Student: The target is a STAS/SEC14 domain-containing protein from an unclassified Maricaulis, and the binder is an 86-residue minibinder.

Target: MQDNRFGFRIDQDAEHGLVTQEIWGVTTPEGLADSAQALGEVCEQNRWPRILMLVSRSDARFSPAQFIAMFEGFVTAFPYVRRIAYTLDLEAHDTEQMLLDTLAWRHQIKVGFFDDVAQARRWVTAS

Starting binder: SEEEENDEKALKALRKIRELIKKLLGADEGETLSAIAGNNYEEIKEEIQKNPEVREELEEVKEEAMEIFGKMSEEIRELLELFEDL

Predicted complex (target, then binder):
């Protein structure tokens, strides 16, 4: 039986200036906001430029509009974030990837999408 | 619904615009526009001007998007507007 409970954790890697957030379970708009707030508190403290989002186990129950609004608010509040890698099912989320990439470009942020965590980590920590 | 149908048309337009730009910039498979284009809006404009066929195809896609302008979700419309000046 899969655990559908929403949760997340945040890890910090000072050597690479990287914050990693893993999110799992049924992720409602409230869950999305909670995870973004927690991530923002860490980013406020360290002001590092790199984020690794591990979201392959997240069951997204929010609209694209809700996600776009959250993303816009976050990158506006933390403008020192420059590079974000996402791990997700590449085949299942093509539209979300396209929207995120376009948003990132608008904000001068590089994003990358991967189905492998090690590959995502190498990409996001590359100069 | 009509909005859902127009959103799908708008997303196809956005995808086509992005594919054209990535091709112009020589993107490898899997590379994102944000990663390869950076902040080089003027460079993209220059590359488009060098390729009249791409320029005309881009204008055709933009015209198609304009036909449903105001009938799509505001969020998608705002993303399409990023490419208006190219």
């Amino acid at each position: 039986m899969q655990d559908n409970r929403f949760g997340f954790r945040i890890d910090q890697d000072a050597e690479h200036g990287l914050v990693t957030q893993e999110i799992w379970g049924v992720t409602t708009p409230e869950g999305l906001a909670d995870s973004a707030q927690a991530l923002g508190e860490v980013c406020e403290q360290n002001r590092w430029p790199r984020i690794l989002m591990l979201v392959s186990r997240s069951d997204a129950r929010f609209s694209p509009a809700q996600f776009i609004a959250m993303f816009e608010g976050f990158v506006t509040a933390f403008p020192y974030v420059r590079r974000i890698a996402y791990t997700l099912d590449l085949e299942a989320h093509d539209t979300e990837q396209m929207l995120l990439d376009t948003l990132a470009w608008r904000h001068q942020i590089k994003v990358g999408f991967f189905d492998d965590v090690a590959q995502a980590r190498r990409w996001v920590t590359a100069s | 619904s009509e909005e859902e149908e127009n959103d799908e048309k708008a997303l196809k337009a956005l995808r086509k615009i992005r594919e054209l730009i990535k091709k112009l910039l020589g993107a490898d498979e899997g590379e994102t526009l944000s990663a390869i284009a950076g902040n080089n809006y003027e460079e993209i404009k220059e590359e488009i001007q060098k390729n009249p066929e791409v320029r005309e195809e881009l204008e055709e896609v933009k015209e198609e998007a304009m036909e449903i302008f105001g009938k799509m979700s505001e969020e998608i419309r705002e993303l399409l507007e990023l490419f208006e000046d190219l």

How does the binder sit?

Tutor: Mostly against the target helix bearing M98, D101 and W105. Binder L11, L14, R15 and R18 cover M98, and the arginines form salt bridges with target D94 and D101. Binder T32 to S34 make hydrogen bonds with D101 and the V111 backbone, while L33, A37, Y41, I44 and F83 surround W105. All structures and outcomes here are computed, and none has been measured.

Student: The best design so far is our reference. What is the predicted verdict on R15Y, R18W, L79T and F83M: help, hindrance or neither?

Tutor: Neither, really. Both salt bridges go, but the new rings still cover target M98, and W18 hydrogen-bonds to D101. M83 keeps the old contacts, while T79 only grazes T102 and L103. The reference stays.

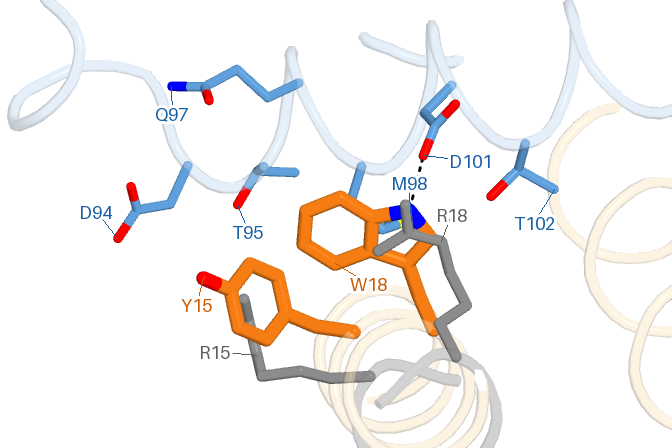
R18W and R15Y near D94, M98 and D101, with old side chains gray, new ones orange and target residues blue. Throughout, dashed lines are the polar contacts of just the one model drawn; the description keeps to bonds found in a majority of the models.

Student: Do L33V, A35F, A37T and Y41L weaken or strengthen the modelled association?

Tutor: They weaken it. The shorter V33 no longer packs against target W105, T37 hardly reaches it, and F35 finds no stable partner. Binder S34 also loses its hydrogen bonds to D101, so the whole segment may be seated less well.

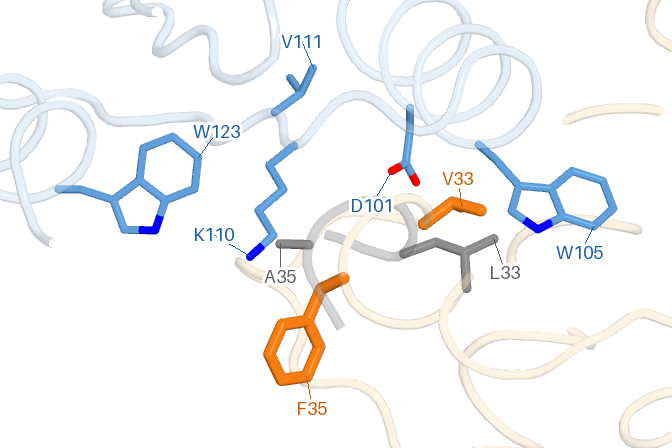
L33V and A35F with target D101, W105 and K110.

Student: Are L33Y, A37I, G38Y and L79Y an expected improvement or regression?

Tutor: A large regression, with no reliable placement of the binder. The old residues at 33, 37 and 38 all meet target W105, so added bulk may crowd it, though no mutation can be singled out.

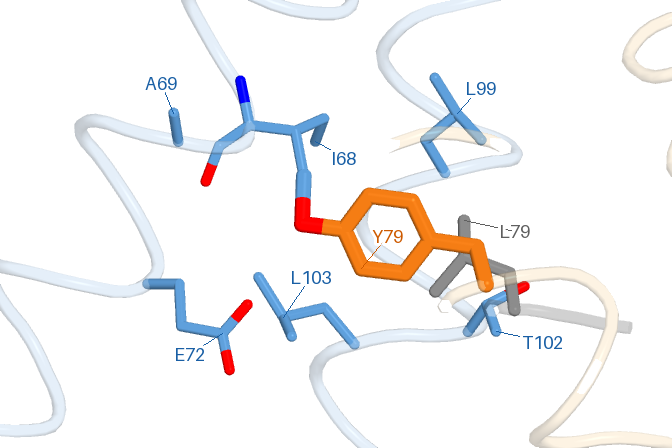
L79Y with target I68, T102 and L103.

Student: Is A35L predicted to help or hinder?

Tutor: Neither. Leucine packs against target K110 and W123, which alanine only brushes, but the extra contact brings no clear gain.

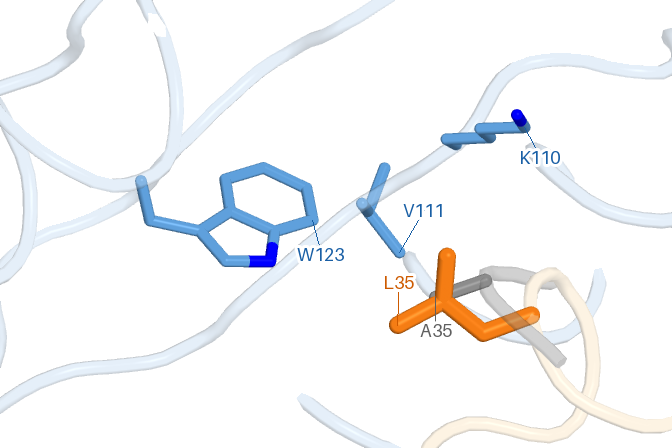
A35L with target K110, V111 and W123.

Student: Does R18Y weaken or strengthen predicted binding?

Tutor: It strengthens it, and becomes the reference. Arginine's salt bridge to target D101 and hydrogen bond to T102 disappear, yet tyrosine still packs on M98 and D101 and hydrogen-bonds to the aspartate. A rigid ring with a polar tip plausibly suits this half-greasy, half-charged patch better than a flexible chain.

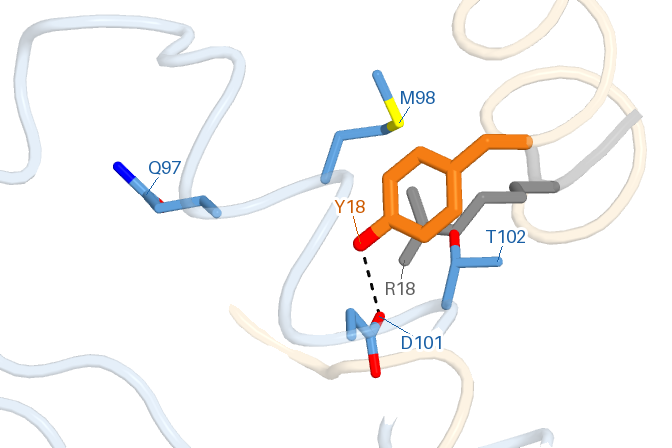
R18Y with target M98, D101 and T102.

Student: Do L11W, Y18I, L33D and A35W improve on that prediction or regress?

Tutor: They regress badly, leaving no trustworthy pose. Isoleucine cannot supply Y18's hydrogen bond, and D33 puts a negative charge where leucine meets target W105, close to acidic D101. Either could hurt, as could the bulky tryptophans.

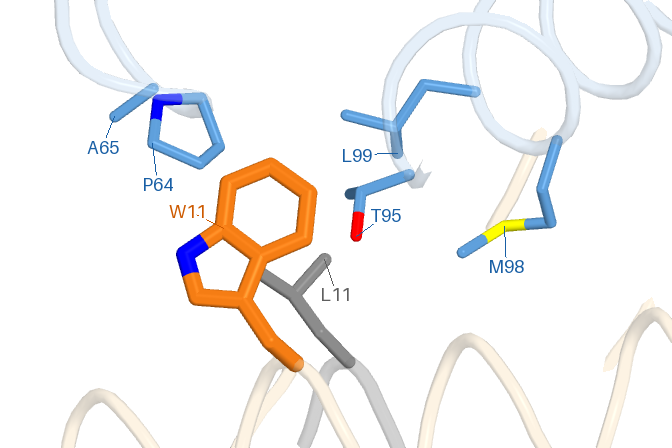
L11W near target P64, T95 and L99, with the variant laid onto the earlier design's pose.

Student: What is the computed verdict on L14A, R15E, Y18R and I44L?

Tutor: A severe hindrance, again without a dependable pose. Y18R undoes the earlier gain, A14 offers target M98 less surface, and E15 may repel D94. Their shares cannot be separated.

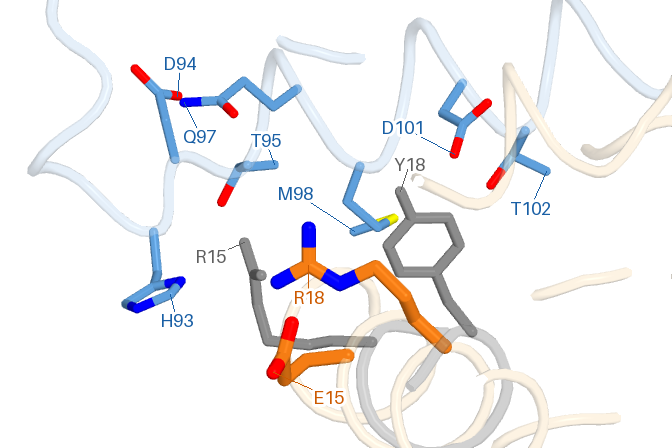
Y18R and R15E near target D94, M98 and D101, with the variant laid onto the earlier design's pose.

Student: Would L14A, Y41K, I44S and E75P loosen or tighten the modelled complex?

Tutor: Loosen it. All keep their partners, but binder G38 loses its backbone hydrogen bond to target W105. Lysine and serine probably shelter that tryptophan less well than tyrosine and isoleucine, and proline can distort a helix.

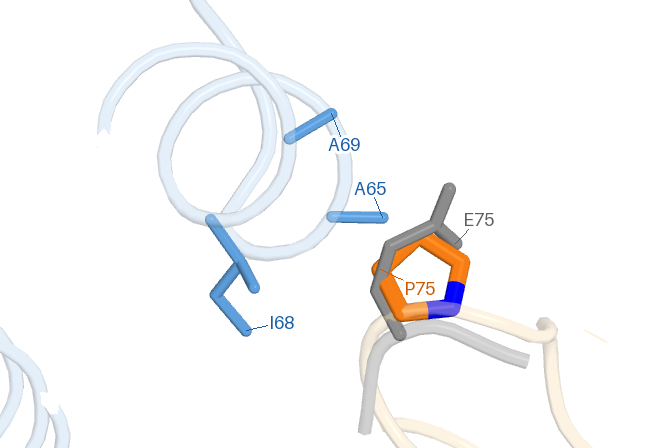
E75P with target A65, I68 and A69.

Student: Are L14F, Y18H, I76T and L82V a step forward or back in the predictions?

Tutor: A long step back. H18 retains tyrosine's contacts, but F14 loses steady hold of target M98, V82 moves from W105 to T102, and T76 has no lasting partner. Binder L79 now reaches P64 and A65, suggesting a shifted fit.

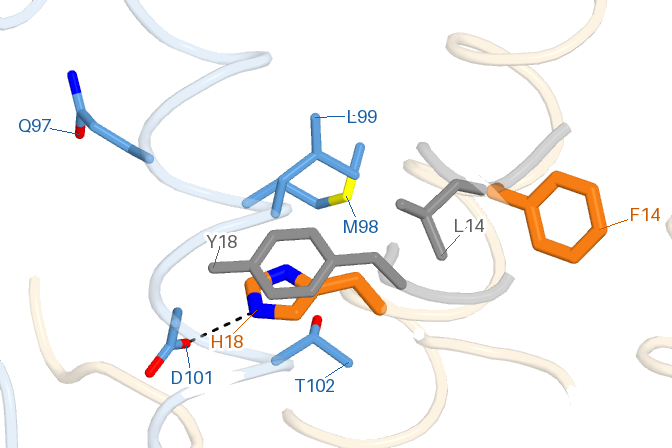
Y18H and L14F with target M98, D101 and T102.

Student: Should we expect S73I to help or hinder?

Tutor: To hinder, greatly. This loop serine only skims target A65, and isoleucine makes no stable contact. Binder L11 slips off P64 and L79 off I68. Such small changes hardly explain the loss; perhaps serine helps shape the loop.

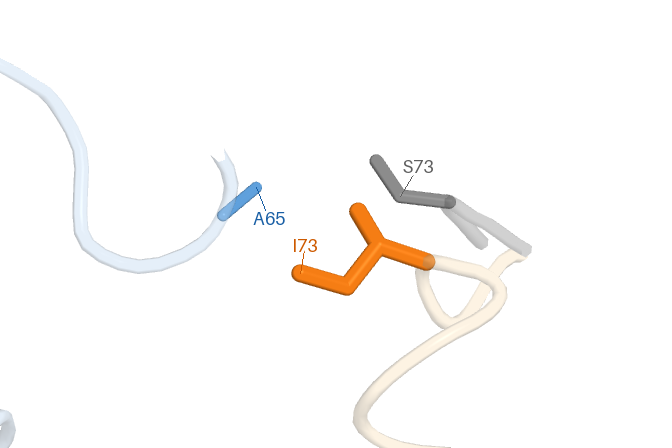
S73I with target A65.

Student: Do Y18F, S34R, Y41L and S73V weaken or strengthen the predicted association?

Tutor: They weaken it sharply, and no convincing pose emerges. F18 lacks the hydroxyl for target D101. Arginine probably cannot fit where little S34 bonds to D101 and V111, and S73 is replaced again, so there are several suspects.

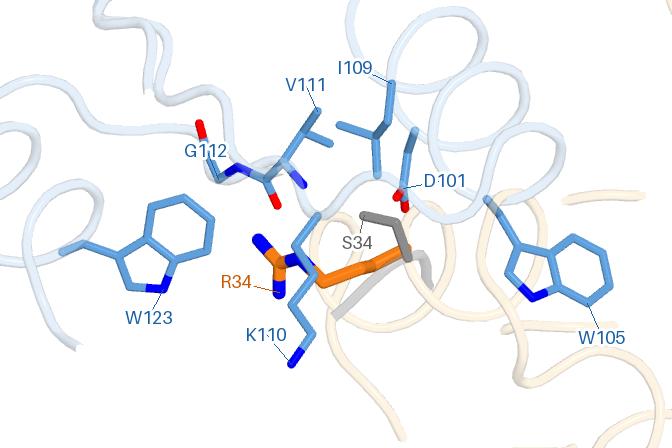
S34R near target D101, W105 and V111, with the variant laid onto the earlier design's pose.

Student: Is L14F alone a computed improvement or regression?

Tutor: A regression. The ring keeps target M98 and adds T102, so lost contact is not the explanation. Leucine's shape may simply fit better.

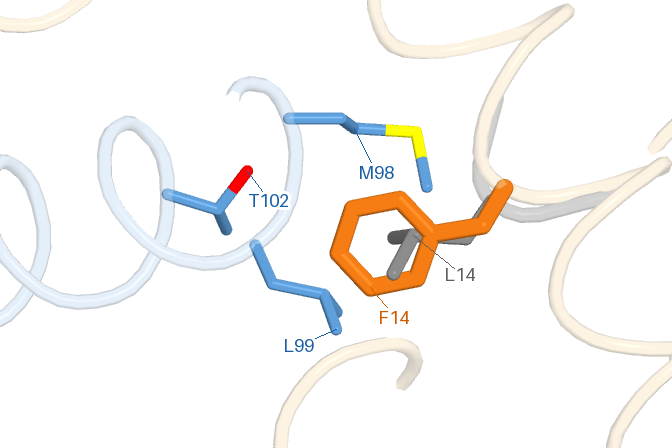
L14F with target M98, L99 and T102.

Student: What is the predicted verdict on R15Q, A35E, G38F and Q49E?

Tutor: A help, and all four enter the reference. Q15 keeps target M98 but lets go of D94. F38 packs against Q108, I109 and K110, while binder A37 takes over glycine's backbone hydrogen bond to W105. E35 lies loosely by target R83 and K110, where its charge may be favorable, and E49 has no steady contact. This round cannot apportion the credit.

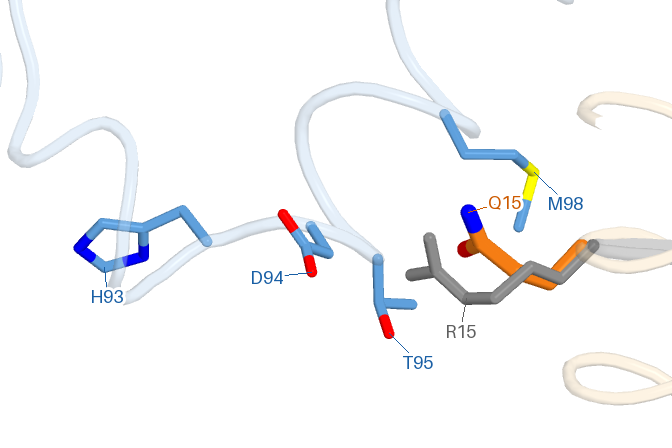
R15Q with target D94, T95 and M98.

Student: Do Q15R, Y18R, E35A and F38G weaken or strengthen modelled binding?

Tutor: They weaken it. This is the starting design plus Q49E. The salt bridges to target D94 and D101 return, but evidently do not make up for what is removed.

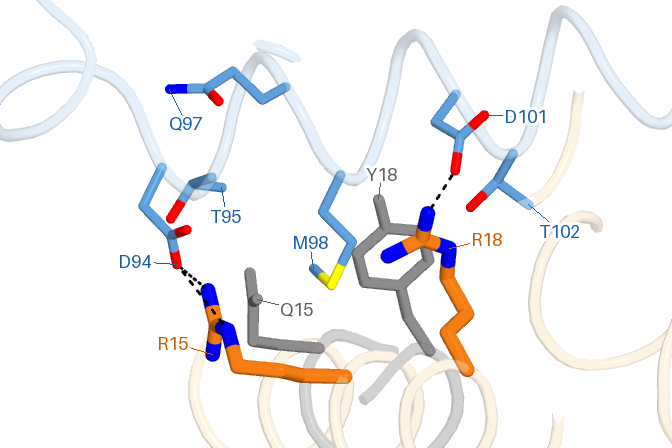
Y18R and Q15R with target D94, M98 and D101.

Student: Is F38R expected to be better or worse than the reference?

Tutor: Far worse. Arginine loses the packing against target Q108, I109 and K110, and binder A37's bond to W105 goes too. Repulsion from K110 is a possible cause.

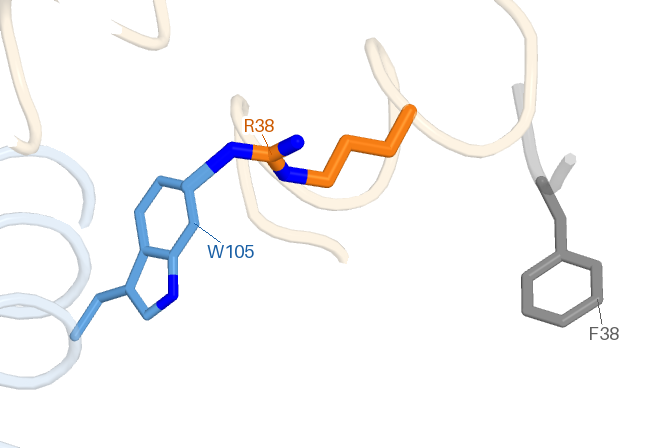
F38R with target W105, the old binder laid onto the new pose.

Student: And the prediction for F38G: help or hindrance?

Tutor: Neither, really. The ring's packing vanishes, but glycine reclaims the backbone bond to target W105 from A37. So phenylalanine is not needed to keep the earlier gain, and arginine's trouble is probably more than a missing ring.

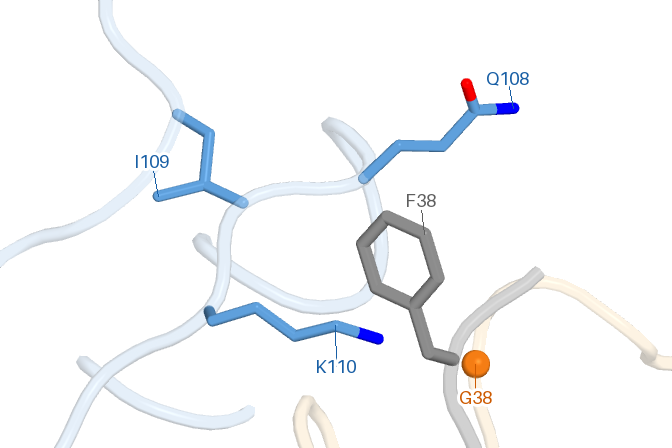
F38G with target Q108, I109 and K110.

Student: Does F38L weaken or strengthen the computed association?

Tutor: It does neither, so F38 stays. Leucine packs only on target Q108, and A37 keeps its bond to W105. That bond survives with each tolerated residue here, hinting that it matters more than side-chain size.

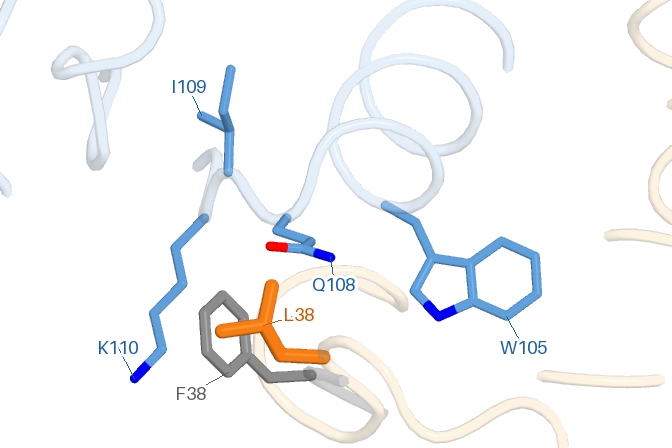
F38L with target W105, Q108, I109 and K110.

Student: Is I44F a predicted improvement or regression?

Tutor: A regression. Both residues pack against target W105, so the contacts leave this unexplained. The larger ring may sit awkwardly among its binder neighbors.

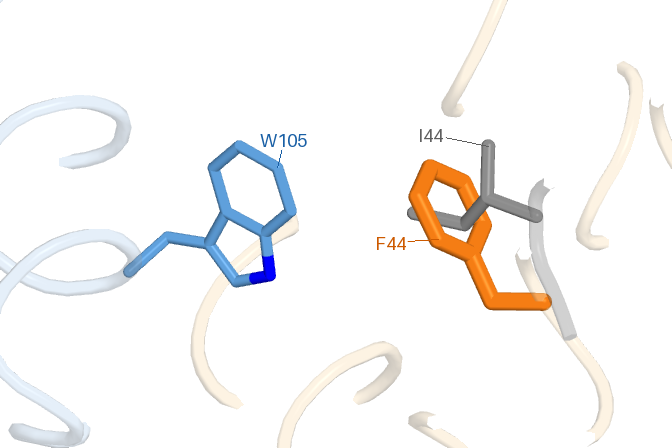
I44F with target W105.

Student: Which design comes out best overall?

Tutor: The one carrying R15Q, R18Y, A35E, G38F and Q49E. Its interface is confidently modelled, and it is predicted to bind far better than the start.

Final binder: SEEEENDEKALKALQKIYELIKKLLGADEGETLSEIAFNNYEEIKEEIEKNPEVREELEEVKEEAMEIFGKMSEEIRELLELFEDL

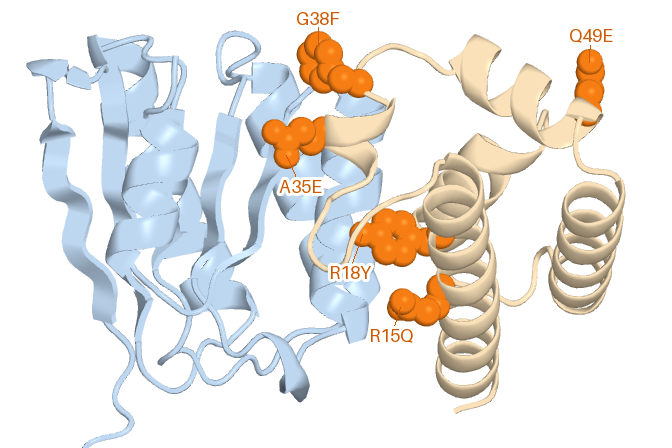
The final complex, with the target pale blue, the binder pale orange and side chains that differ from the start as orange spheres.

Student: So what does this target want from a binder?

Tutor: The predictions favor close cover of target M98, D101 and W105. At M98 and D101, that means leucine at binder position 14 and tyrosine at 18, the only mutation that helps on its own. The starting salt bridges are dispensable.

They also favor keeping the small, polar T32 and S34 for hydrogen bonds at D101 and V111, and hydrophobic L33, Y41, I44, L82 and F83 around W105, though most of these are never changed alone. A backbone hydrogen bond to W105 from position 37 or 38 seems valuable, and 38 accepts glycine, leucine or phenylalanine.

They disfavor arginine at 38, phenylalanine at 14 or 44, and isoleucine in place of S73. Extra bulk or an added contact is not enough by itself to improve predicted binding.